Designing a minibinder against a DUF2867 protein

The target is a DUF2867 domain-containing protein from an unclassified Hyphomicrobiales bacterium, possibly just one domain of it. Its binding site is largely helical, with many nonpolar side chains and several basic ones. The binder has 80 residues, forming an acidic tail and two helices.

Target sequence: MSLKDHQMTKVHAIKPEAGVSKILIGADFIDAYRVTVAAIGLEAADAARLMLAQPPGWVDRLMALRNALVTPFGLKTGLGVDDHHEKIGIFPIQSVTPSRVVLGLEDKHLDFRLVVDVAGTGVGSQVTATTLVRRHNLLGRIYLTAILPFHKRIVRSLLRRVATP

Starting binder: DDEDEDEDEDEDDELTEEELRRMFRRFFGVMRFLARLLRRLRRGGGSSEDIEDVLSFLDLFMEYFSLFFQLYYDYRRRRQ

Computed backbone of the complex, before any changes:
């Protein structure tokens, strides 16, 4: 594998499209990244699955650690009794079309959306990941501040997985 | 007009072992902070809502770092 192959598939920061803010009204943080890949006919859900593929056992081990920490406080541990929400990776699906997947959740601290858009280019596909956050309180602000220094590295790395599966 | 001041950032996005160690240290630092906060709420008569707030924050934090763990695992596997 040559270094030239890695440099030919670059993830670019882009200006979020003007209409994307409608996905999360009142969002106070929006960014977007884009990569072009050779896959033709790529659908948004498949791109999102490539981005968010889970390695064996790691998520389960993290959830077990979380559950061990919270059980003494009487909180539910992965109740999921009526959890028929479809997910890609760890994120619930909000909507799916062939060209767009909206993932995310709403919490008392913040609301979050990850939007994956795919557009055909005739010879490949253009994949765009847009992150939107609306913060509700101090803990939500602390959370985003704590993760922000790593956010762009993580999103760029997720998109690179689509280009080099 | 676009000088594209971030042209090196794409190449700087590769995760290194040093960056990974920093993120693990930060992860455990946040875990220690949350444990201390939960202990304060338990001792200080914090409401069950306050405890649930902190645990919801823990869930958000762990979900985000699970993505990082997935990327690191995939990156290490590819280098073999």
């Amino acid at each position: 594998m040559s270094l030239k192959d890695h440099q030919m598939t670059k993830v670019h920061a882009i200006k979020p499209e003007a209409g994307v803010s409608k996905i999360l009204i009142g969002a106070d943080f929006i960014d977007a990244y884009r990569v072009t890949v050779a896959a033709i006919g790529l659908e948004a859900a498949d791109a999102a699955r490539l981005m968010l593929a889970q390695p064996p056992g790691w998520v389960d081990r993290l959830m077990a650690l979380r559950n061990a920490l919270v059980t003494p406080f009487g909180l539910k541990t992965g109740l999921g009794v009526d959890d028929h929400h479809e997910k890609i990776g760890i994120f619930p699906i909000q909507s799916v079309t062939p060209s767009r997947v909206v993932l995310g959740l709403e919490d008392k601290h913040l609301d979050f959306r990850l939007v994956v858009d795919v557009a055909g280019t005739g010879v490949g596909s253009q994949v765009t990941a847009t992150t939107l956050v609306r913060r509700h309180n101090l803990l939500g602000r602390i959370y985003l501040t704590a993760i922000l220094p790593f956010h762009k590295r993580i999103v760029r790395s997720l998109l690179r997985r689509v280009a080099t599966p | 007009d676009d000088e594209d001041e971030d042209e090196d950032e794409d190449e700087d996005d590769e995760l290194t072992e040093e960056e990974l160690r920093r993120m693990f240290r930060r992860f455990f630092g946040v875990m220690r902070f949350l444990a201390r906060l939960l202990r304060r709420l338990r001792r200080g008569g914090g409401s069950s809502e306050d405890i649930e707030d902190v645990l919801s924050f823990l869930d958000l934090f762990m979900e985000y770092f699970s993505l990082f763990f997935q990327l690191y695992y995939d990156y290490r596997r590819r280098r073999q």

Every structure and change in binding here is a computer prediction, and none comes from a laboratory measurement. Replacements are always in the binder. Each mutant is built from, and compared with, the template: the best design up to that point.

1. What comes of combining p.Glu9Ala, p.Ser56Asp and p.Tyr64Trp? Glu9 has no stable partner, Ser56 hydrogen-bonds to target Asp107, and Tyr64 lies against target Ile147 and Ile154. The mutant ranks about level with the template, which stays. Its position on the target is too uncertain to interpret.

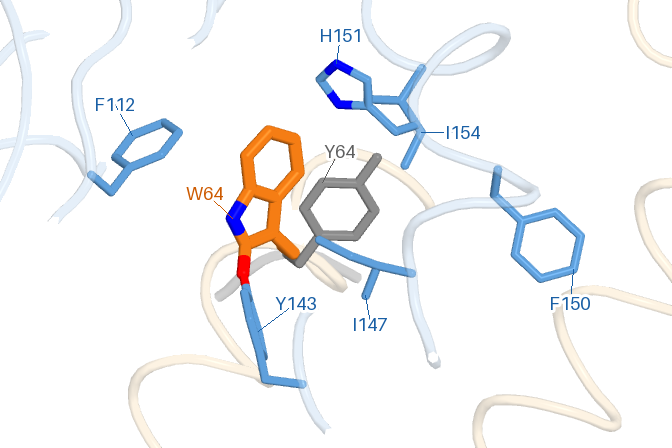
The p.Tyr64Trp site near target Ile147, His151 and Ile154, with the old side chain gray, the new one orange and target residues blue. Only one of the repeated predictions is pictured each time, with dashes for its possible hydrogen bonds; only those that persist from model to model count as bonds in the text.

2. Does p.Tyr72His matter, given that Tyr72 has no lasting target contact? The predicted effect is neutral, and Tyr72 is retained. Histidine finds no partner either, so this position probably contributes little, although a few contacts appear elsewhere.

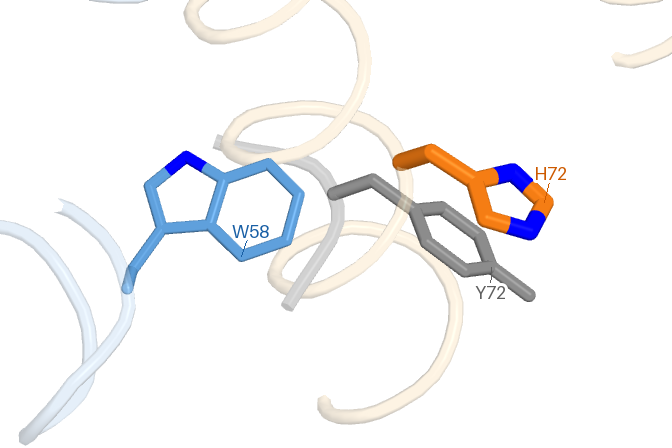
The p.Tyr72His replacement beside target Trp58.

3. How does a mutant with p.Glu11Pro, p.Glu19Arg, p.Phe57Ala and p.Leu60Ile fare? Glu11 is unpartnered, Glu19 forms a salt bridge with target Arg153, and Phe57 touches target Leu139 and Tyr143. Leu60 sits among target Asp107, His109, Leu110 and Tyr143. The mutant is inferior by the score and is dropped. No reliable pose emerges. Reversing a paired charge or removing an aromatic ring could each hurt, but the four effects cannot be separated.

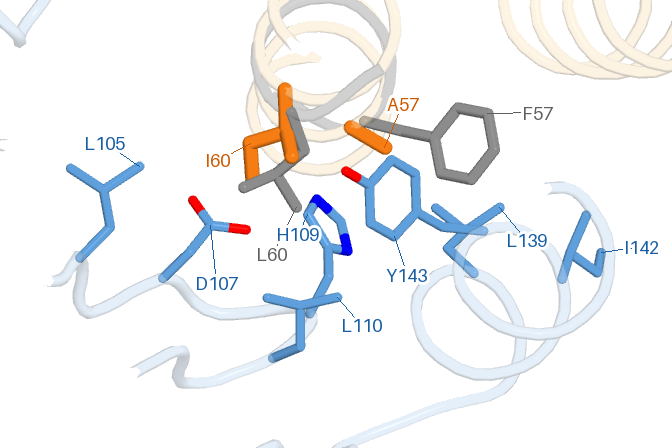
The p.Leu60Ile and p.Phe57Ala replacements near target His109, Leu110, Leu139 and Tyr143.

4. What about p.Glu19Gln, p.Tyr64Gln, p.Ser66Leu and p.Asp74Tyr? Glu19 and Asp74 pair with target Arg153 and Arg161, Tyr64 meets target Ile147 and Ile154, and Ser66 grazes target Leu62 and Ile90. The combination is expected to reduce affinity and is discarded. Its pose is unresolved, though removing the acidic partners of two arginines is a plausible cost.

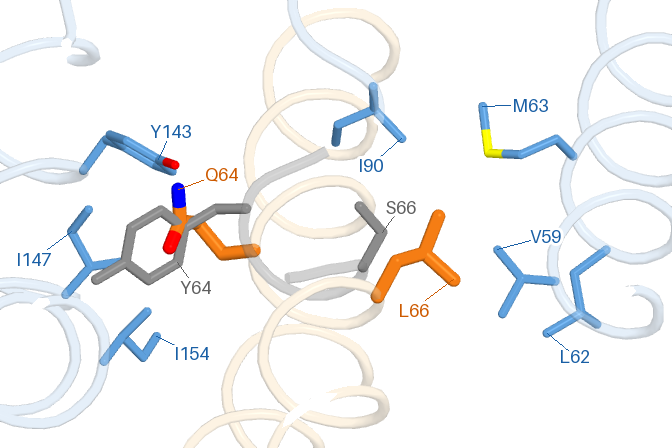
The p.Tyr64Gln and p.Ser66Leu replacements with target Leu62, Ile90, Ile147 and Ile154.

5. Where do p.Phe57Met, p.Ser66Gln and p.Gln70Ile lead? Phe57 rests on target Leu139 and Tyr143, Ser66 just reaches target Leu62 and Ile90, and Gln70 touches target Gln54 and Pro55. The mutant ranks better and becomes the template. Met57 adds target His109 to the old contacts, the longer Gln66 settles against Leu62 and Ile90, and Ile70 meets target Leu52 and Gln54. Fuller packing may explain the gain, with the credit shared.

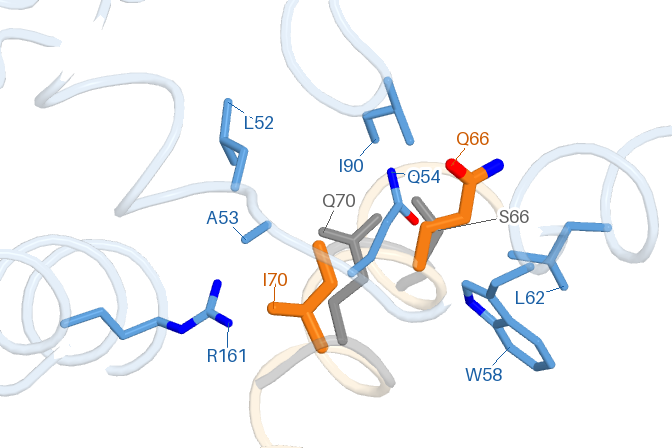
The p.Gln70Ile and p.Ser66Gln replacements near target Leu52, Gln54, Leu62 and Ile90.

6. Phe69 leans on target Trp58, so what does p.Phe69Leu do? The score is essentially unchanged, and the template stands. Leucine keeps Trp58 and also reaches target Leu62, suggesting that a nonpolar side chain suffices here without a ring.

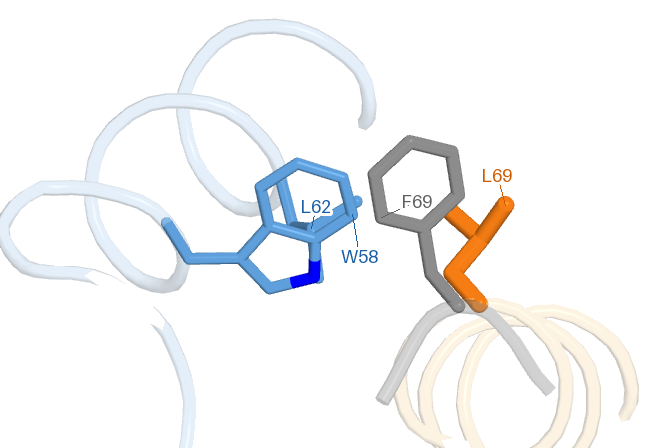
The p.Phe69Leu replacement with target Trp58 and Leu62.

7. Asp59 forms a salt bridge with target Arg66; how does p.Asp59Asn compare? Predicted affinity is about the same, so Asp59 stays. Asparagine still lies against Arg66 and hydrogen-bonds to it, which may make up for the missing charge.

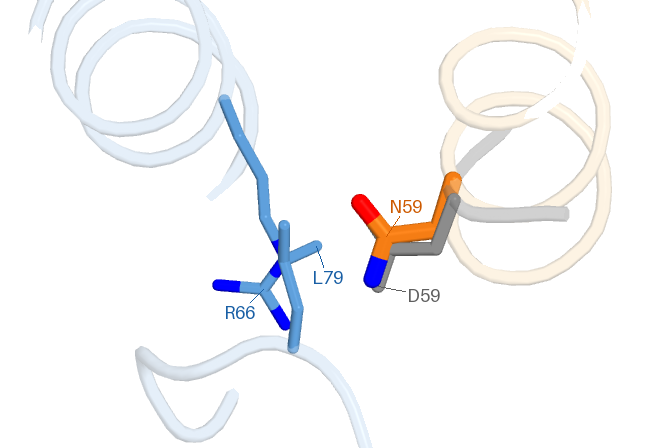
The p.Asp59Asn replacement with target Arg66 and Leu79.

8. What follows from p.Tyr64Pro? Tyr64 now touches target Tyr143, Ile147, His151 and Ile154, with a hydrogen bond to His151. The mutant ranks about the same and is not adopted. Proline keeps only Tyr143 and Ile147, while binder Phe68 picks up Ile154. That may compensate, but the tolerance is surprising because proline usually disrupts helices.

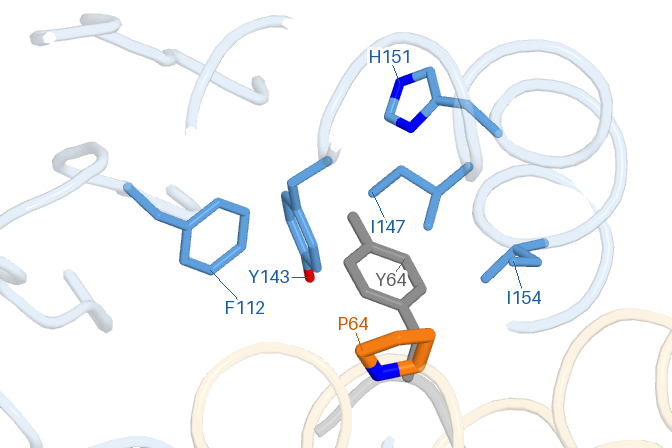
The p.Tyr64Pro replacement among target Tyr143, Ile147, His151 and Ile154.

9. What is the joint effect of p.Asp10Arg, p.Arg42Glu, p.Val54Ala and p.Ser56Gly? Asp10 brushes target His12, Arg42 lies on target Phe73, Val54 has no regular partner, and Ser56 now touches target Lys108. The predicted effect is positive, and all four are carried forward. Arg10 and Ala54 are unpartnered, Glu42 touches target Pro72 and Phe73, and Gly56 skims target Asp107 and His109. Binder Glu49 and Glu52 now engage Lys108, perhaps because glycine makes room, though no replacement is tested alone.

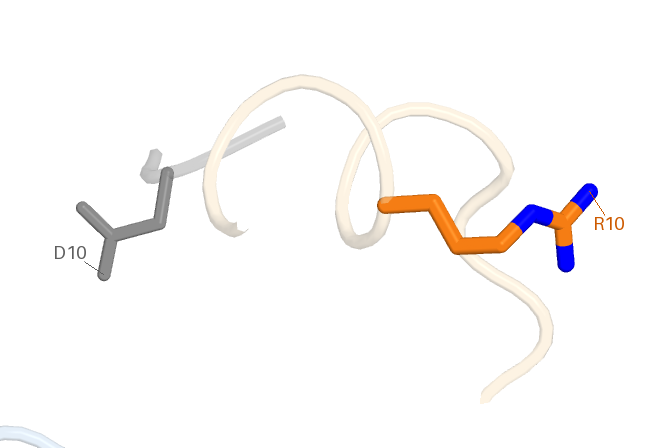
The p.Asp10Arg site, with the old binder laid onto the new pose and no target residue near enough to draw.

10. How do p.Leu58Tyr and p.Glu63Ile affect the interface? Leu58 touches target Leu69, and Glu63 lies against target Ile90, Phe91 and Leu105. The pair is superior by the score and enters the template. The pose shifts, with Tyr58 spanning target Arg66, Leu69 and Val70, and Ile63 meeting target Phe91, Leu105 and Phe112. Burying a charge among nonpolar groups is costly, so isoleucine probably suits this patch better, but the broader tyrosine may also contribute.

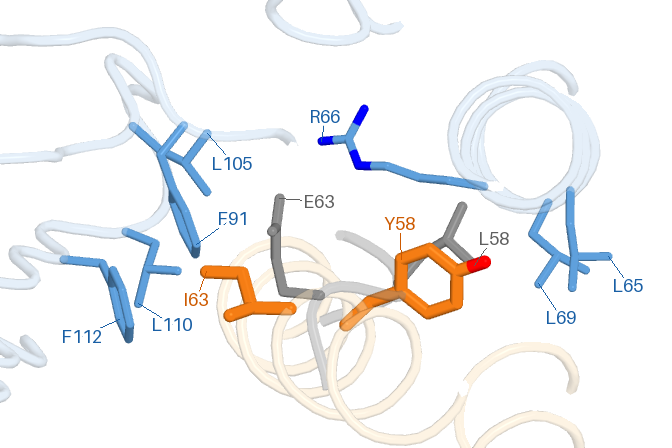
The p.Glu63Ile and p.Leu58Tyr replacements near target Arg66, Leu69, Phe91, Leu105 and Phe112.

11. Arg26 rests on target Phe150; what happens with p.Arg26Phe? This replacement is expected to enhance affinity and is kept. Phe26 touches target Ile147 as well as Phe150, although binder Phe27 loses its hold on Phe150. An uncharged ring probably matches this hydrophobic surface better than arginine does.

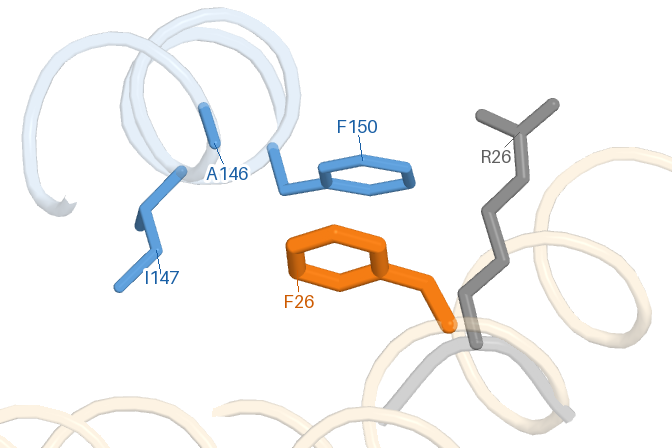
The p.Arg26Phe replacement beside target Ala146, Ile147 and Phe150.

12. What results from p.Val30Ile with p.Ile63Val? Val30 touches target Tyr143, and Ile63 contacts target Phe91, Leu105 and Phe112. The predicted effect is negligible, leaving the template as it is. Ile30 has no persistent contact, while Val63 meets target Ile90 and Phe91. Nonpolar character at position 63 may matter more than exact size.

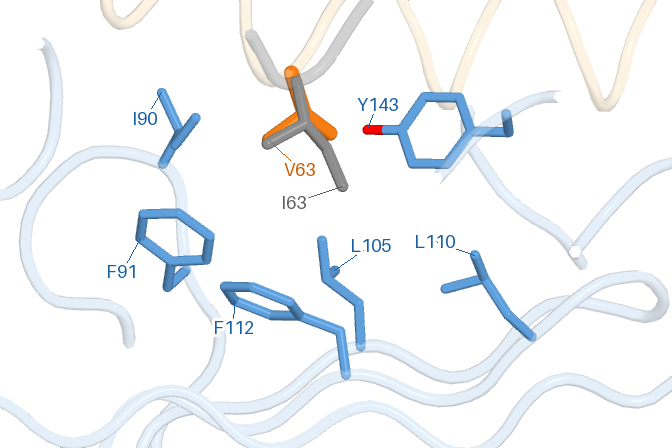
The p.Ile63Val replacement among target Ile90, Phe91, Leu105 and Phe112.

13. How do p.Glu11Tyr, p.Met23Tyr, p.Gln66Met and p.Leu67Val perform together? Glu11 grazes target Arg156, and Gln66 touches target Ile90. Met23 contacts target Phe150, Arg153 and Ile154, and Leu67 contacts target Phe91, Ile154 and Leu158. The mutant ranks worse and is set aside. Tyr11 and Met66 gain neighbors, but Tyr23 keeps only Phe150 and the shorter Val67 loses Phe91. Thinner packing around Ile154 and Phe91 may outweigh those additions.

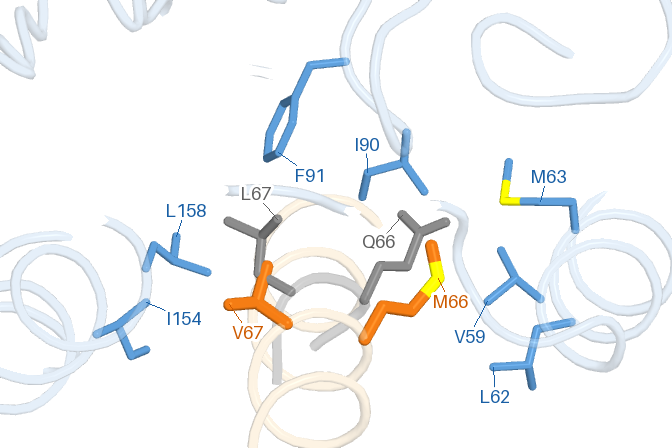
The p.Gln66Met and p.Leu67Val replacements near target Val59, Ile90, Phe91, Ile154 and Leu158.

14. Asp12 only skirts target Arg153 and Arg160; what does p.Asp12Glu change? The predicted effect is negative, so Asp12 remains. Glu12 touches target Val11, forms a salt bridge with target Arg156 and makes a backbone hydrogen bond with Arg160, while binder Met23 loses target Ile154. The new contacts do not explain the decline; possibly the tail engages at the expense of helix packing.

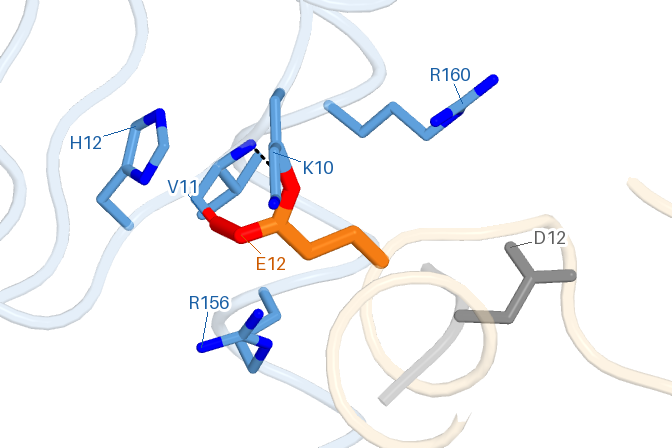
The p.Asp12Glu replacement near target Val11, Arg156 and Arg160.

15. Ile70 lies against target Leu52 and Gln54, so how does p.Ile70Arg rank? It is roughly equal by the score, and Ile70 is retained. The pose shifts, placing Arg70 against target Ala53 and the like-charged Arg161. Binder Phe27 gains target Ile147 and Phe150 as other contacts disappear, so the rearrangement may offset any repulsion.

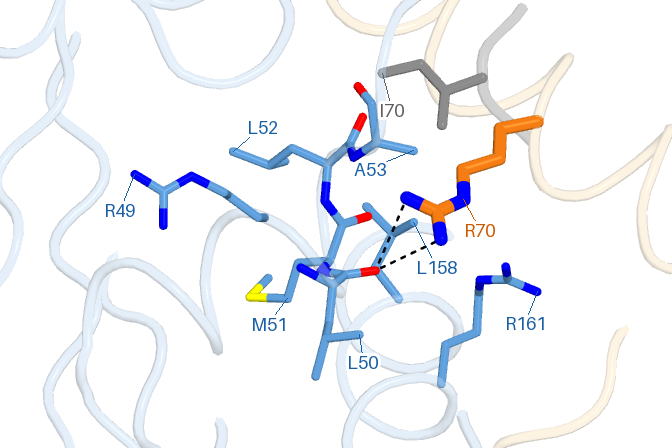
The p.Ile70Arg replacement near target Leu52, Ala53 and Arg161.

16. What do p.Asp12Leu, p.Glu19Lys and p.Leu67Val do together? Asp12 is in faint contact with target Arg153 and Arg160, Glu19 pairs with Arg153, and Leu67 touches target Phe91, Ile154 and Leu158. The mutant is inferior by the score and goes no further. In a shifted pose, Leu12 lies along target Lys152, Arg153 and Arg156, Lys19 brings positive charge near Arg153, and Val67 keeps only Ile154. Repulsion and lost packing are both plausible causes.

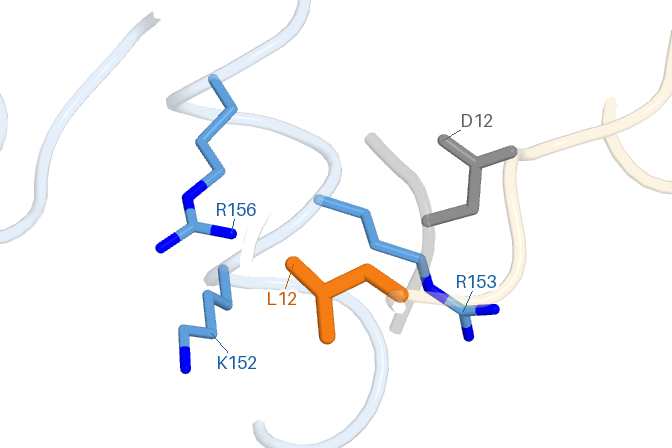
The p.Asp12Leu replacement near target Lys152, Arg153 and Arg156, with the old binder laid onto the new pose.

17. Does p.Phe24Tyr matter, when Phe24 has no consistent target contact? The mutant ranks better and becomes the template. Tyr24 has no such contact either. Elsewhere, binder Phe27, Ala35 and Asp53 gain contacts with target Phe150, Leu69 and Lys108, respectively, while others go, including that of binder Phe26 with target Ile147. The effect seems indirect, and the contacts leave its cause unclear.

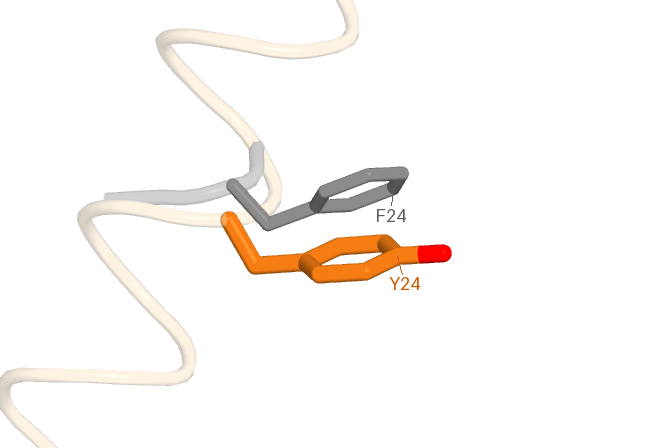
The p.Phe24Tyr site, with no target residue close enough to draw.

The best design overall is mutant 17, which accumulates the replacements of mutants 5, 9, 10, 11 and 17. It ranks far better than the starting binder, and its interface is predicted with confidence.

Final binder: DDEDEDEDEREDDELTEEELRRMYRFFFGVMRFLARLLRRLERGGGSSEDIEDALGMYDLFMIYFQLFFILYYDYRRRRQ

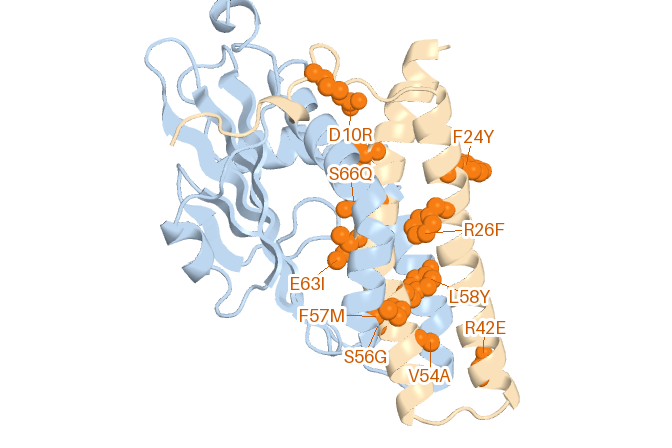
The whole final complex, with the target pale blue, the binder pale orange and side chains that differ from the start as orange spheres.

For this target, the predictions favor broad hydrophobic packing bordered by acidic residues. On the binder's first helix, Met23, Phe26 and Phe27 cover target Phe150, and phenylalanine at 26 is a gain shown in isolation. On the second, Met57, Leu60 and Phe61 cover the region around target Leu139 and Tyr143, and Tyr58 lies on target Arg66 and Leu69. A branched nonpolar residue at binder position 63 suits the target's Phe91 patch, while binder Leu67 and Leu71 meet target Ile154 and Leu158. Glycine at 56 and glutamine at 66 are favored only as parts of combinations.

Around these, binder Glu19, Asp74 and the Glu52 and Asp53 pair match target Arg153, Arg161 and Lys108, respectively. Binder position 59 accepts aspartate or asparagine opposite target Arg66, and positions 64, 69, 70 and 72 each tolerate the substitute tested alone. The predictions argue against lengthening binder Asp12 to glutamate. They also discourage removing the acid at 19 or shortening Leu67 to valine, although those changes appear only alongside others. Extra tail contacts do not by themselves signal higher predicted affinity.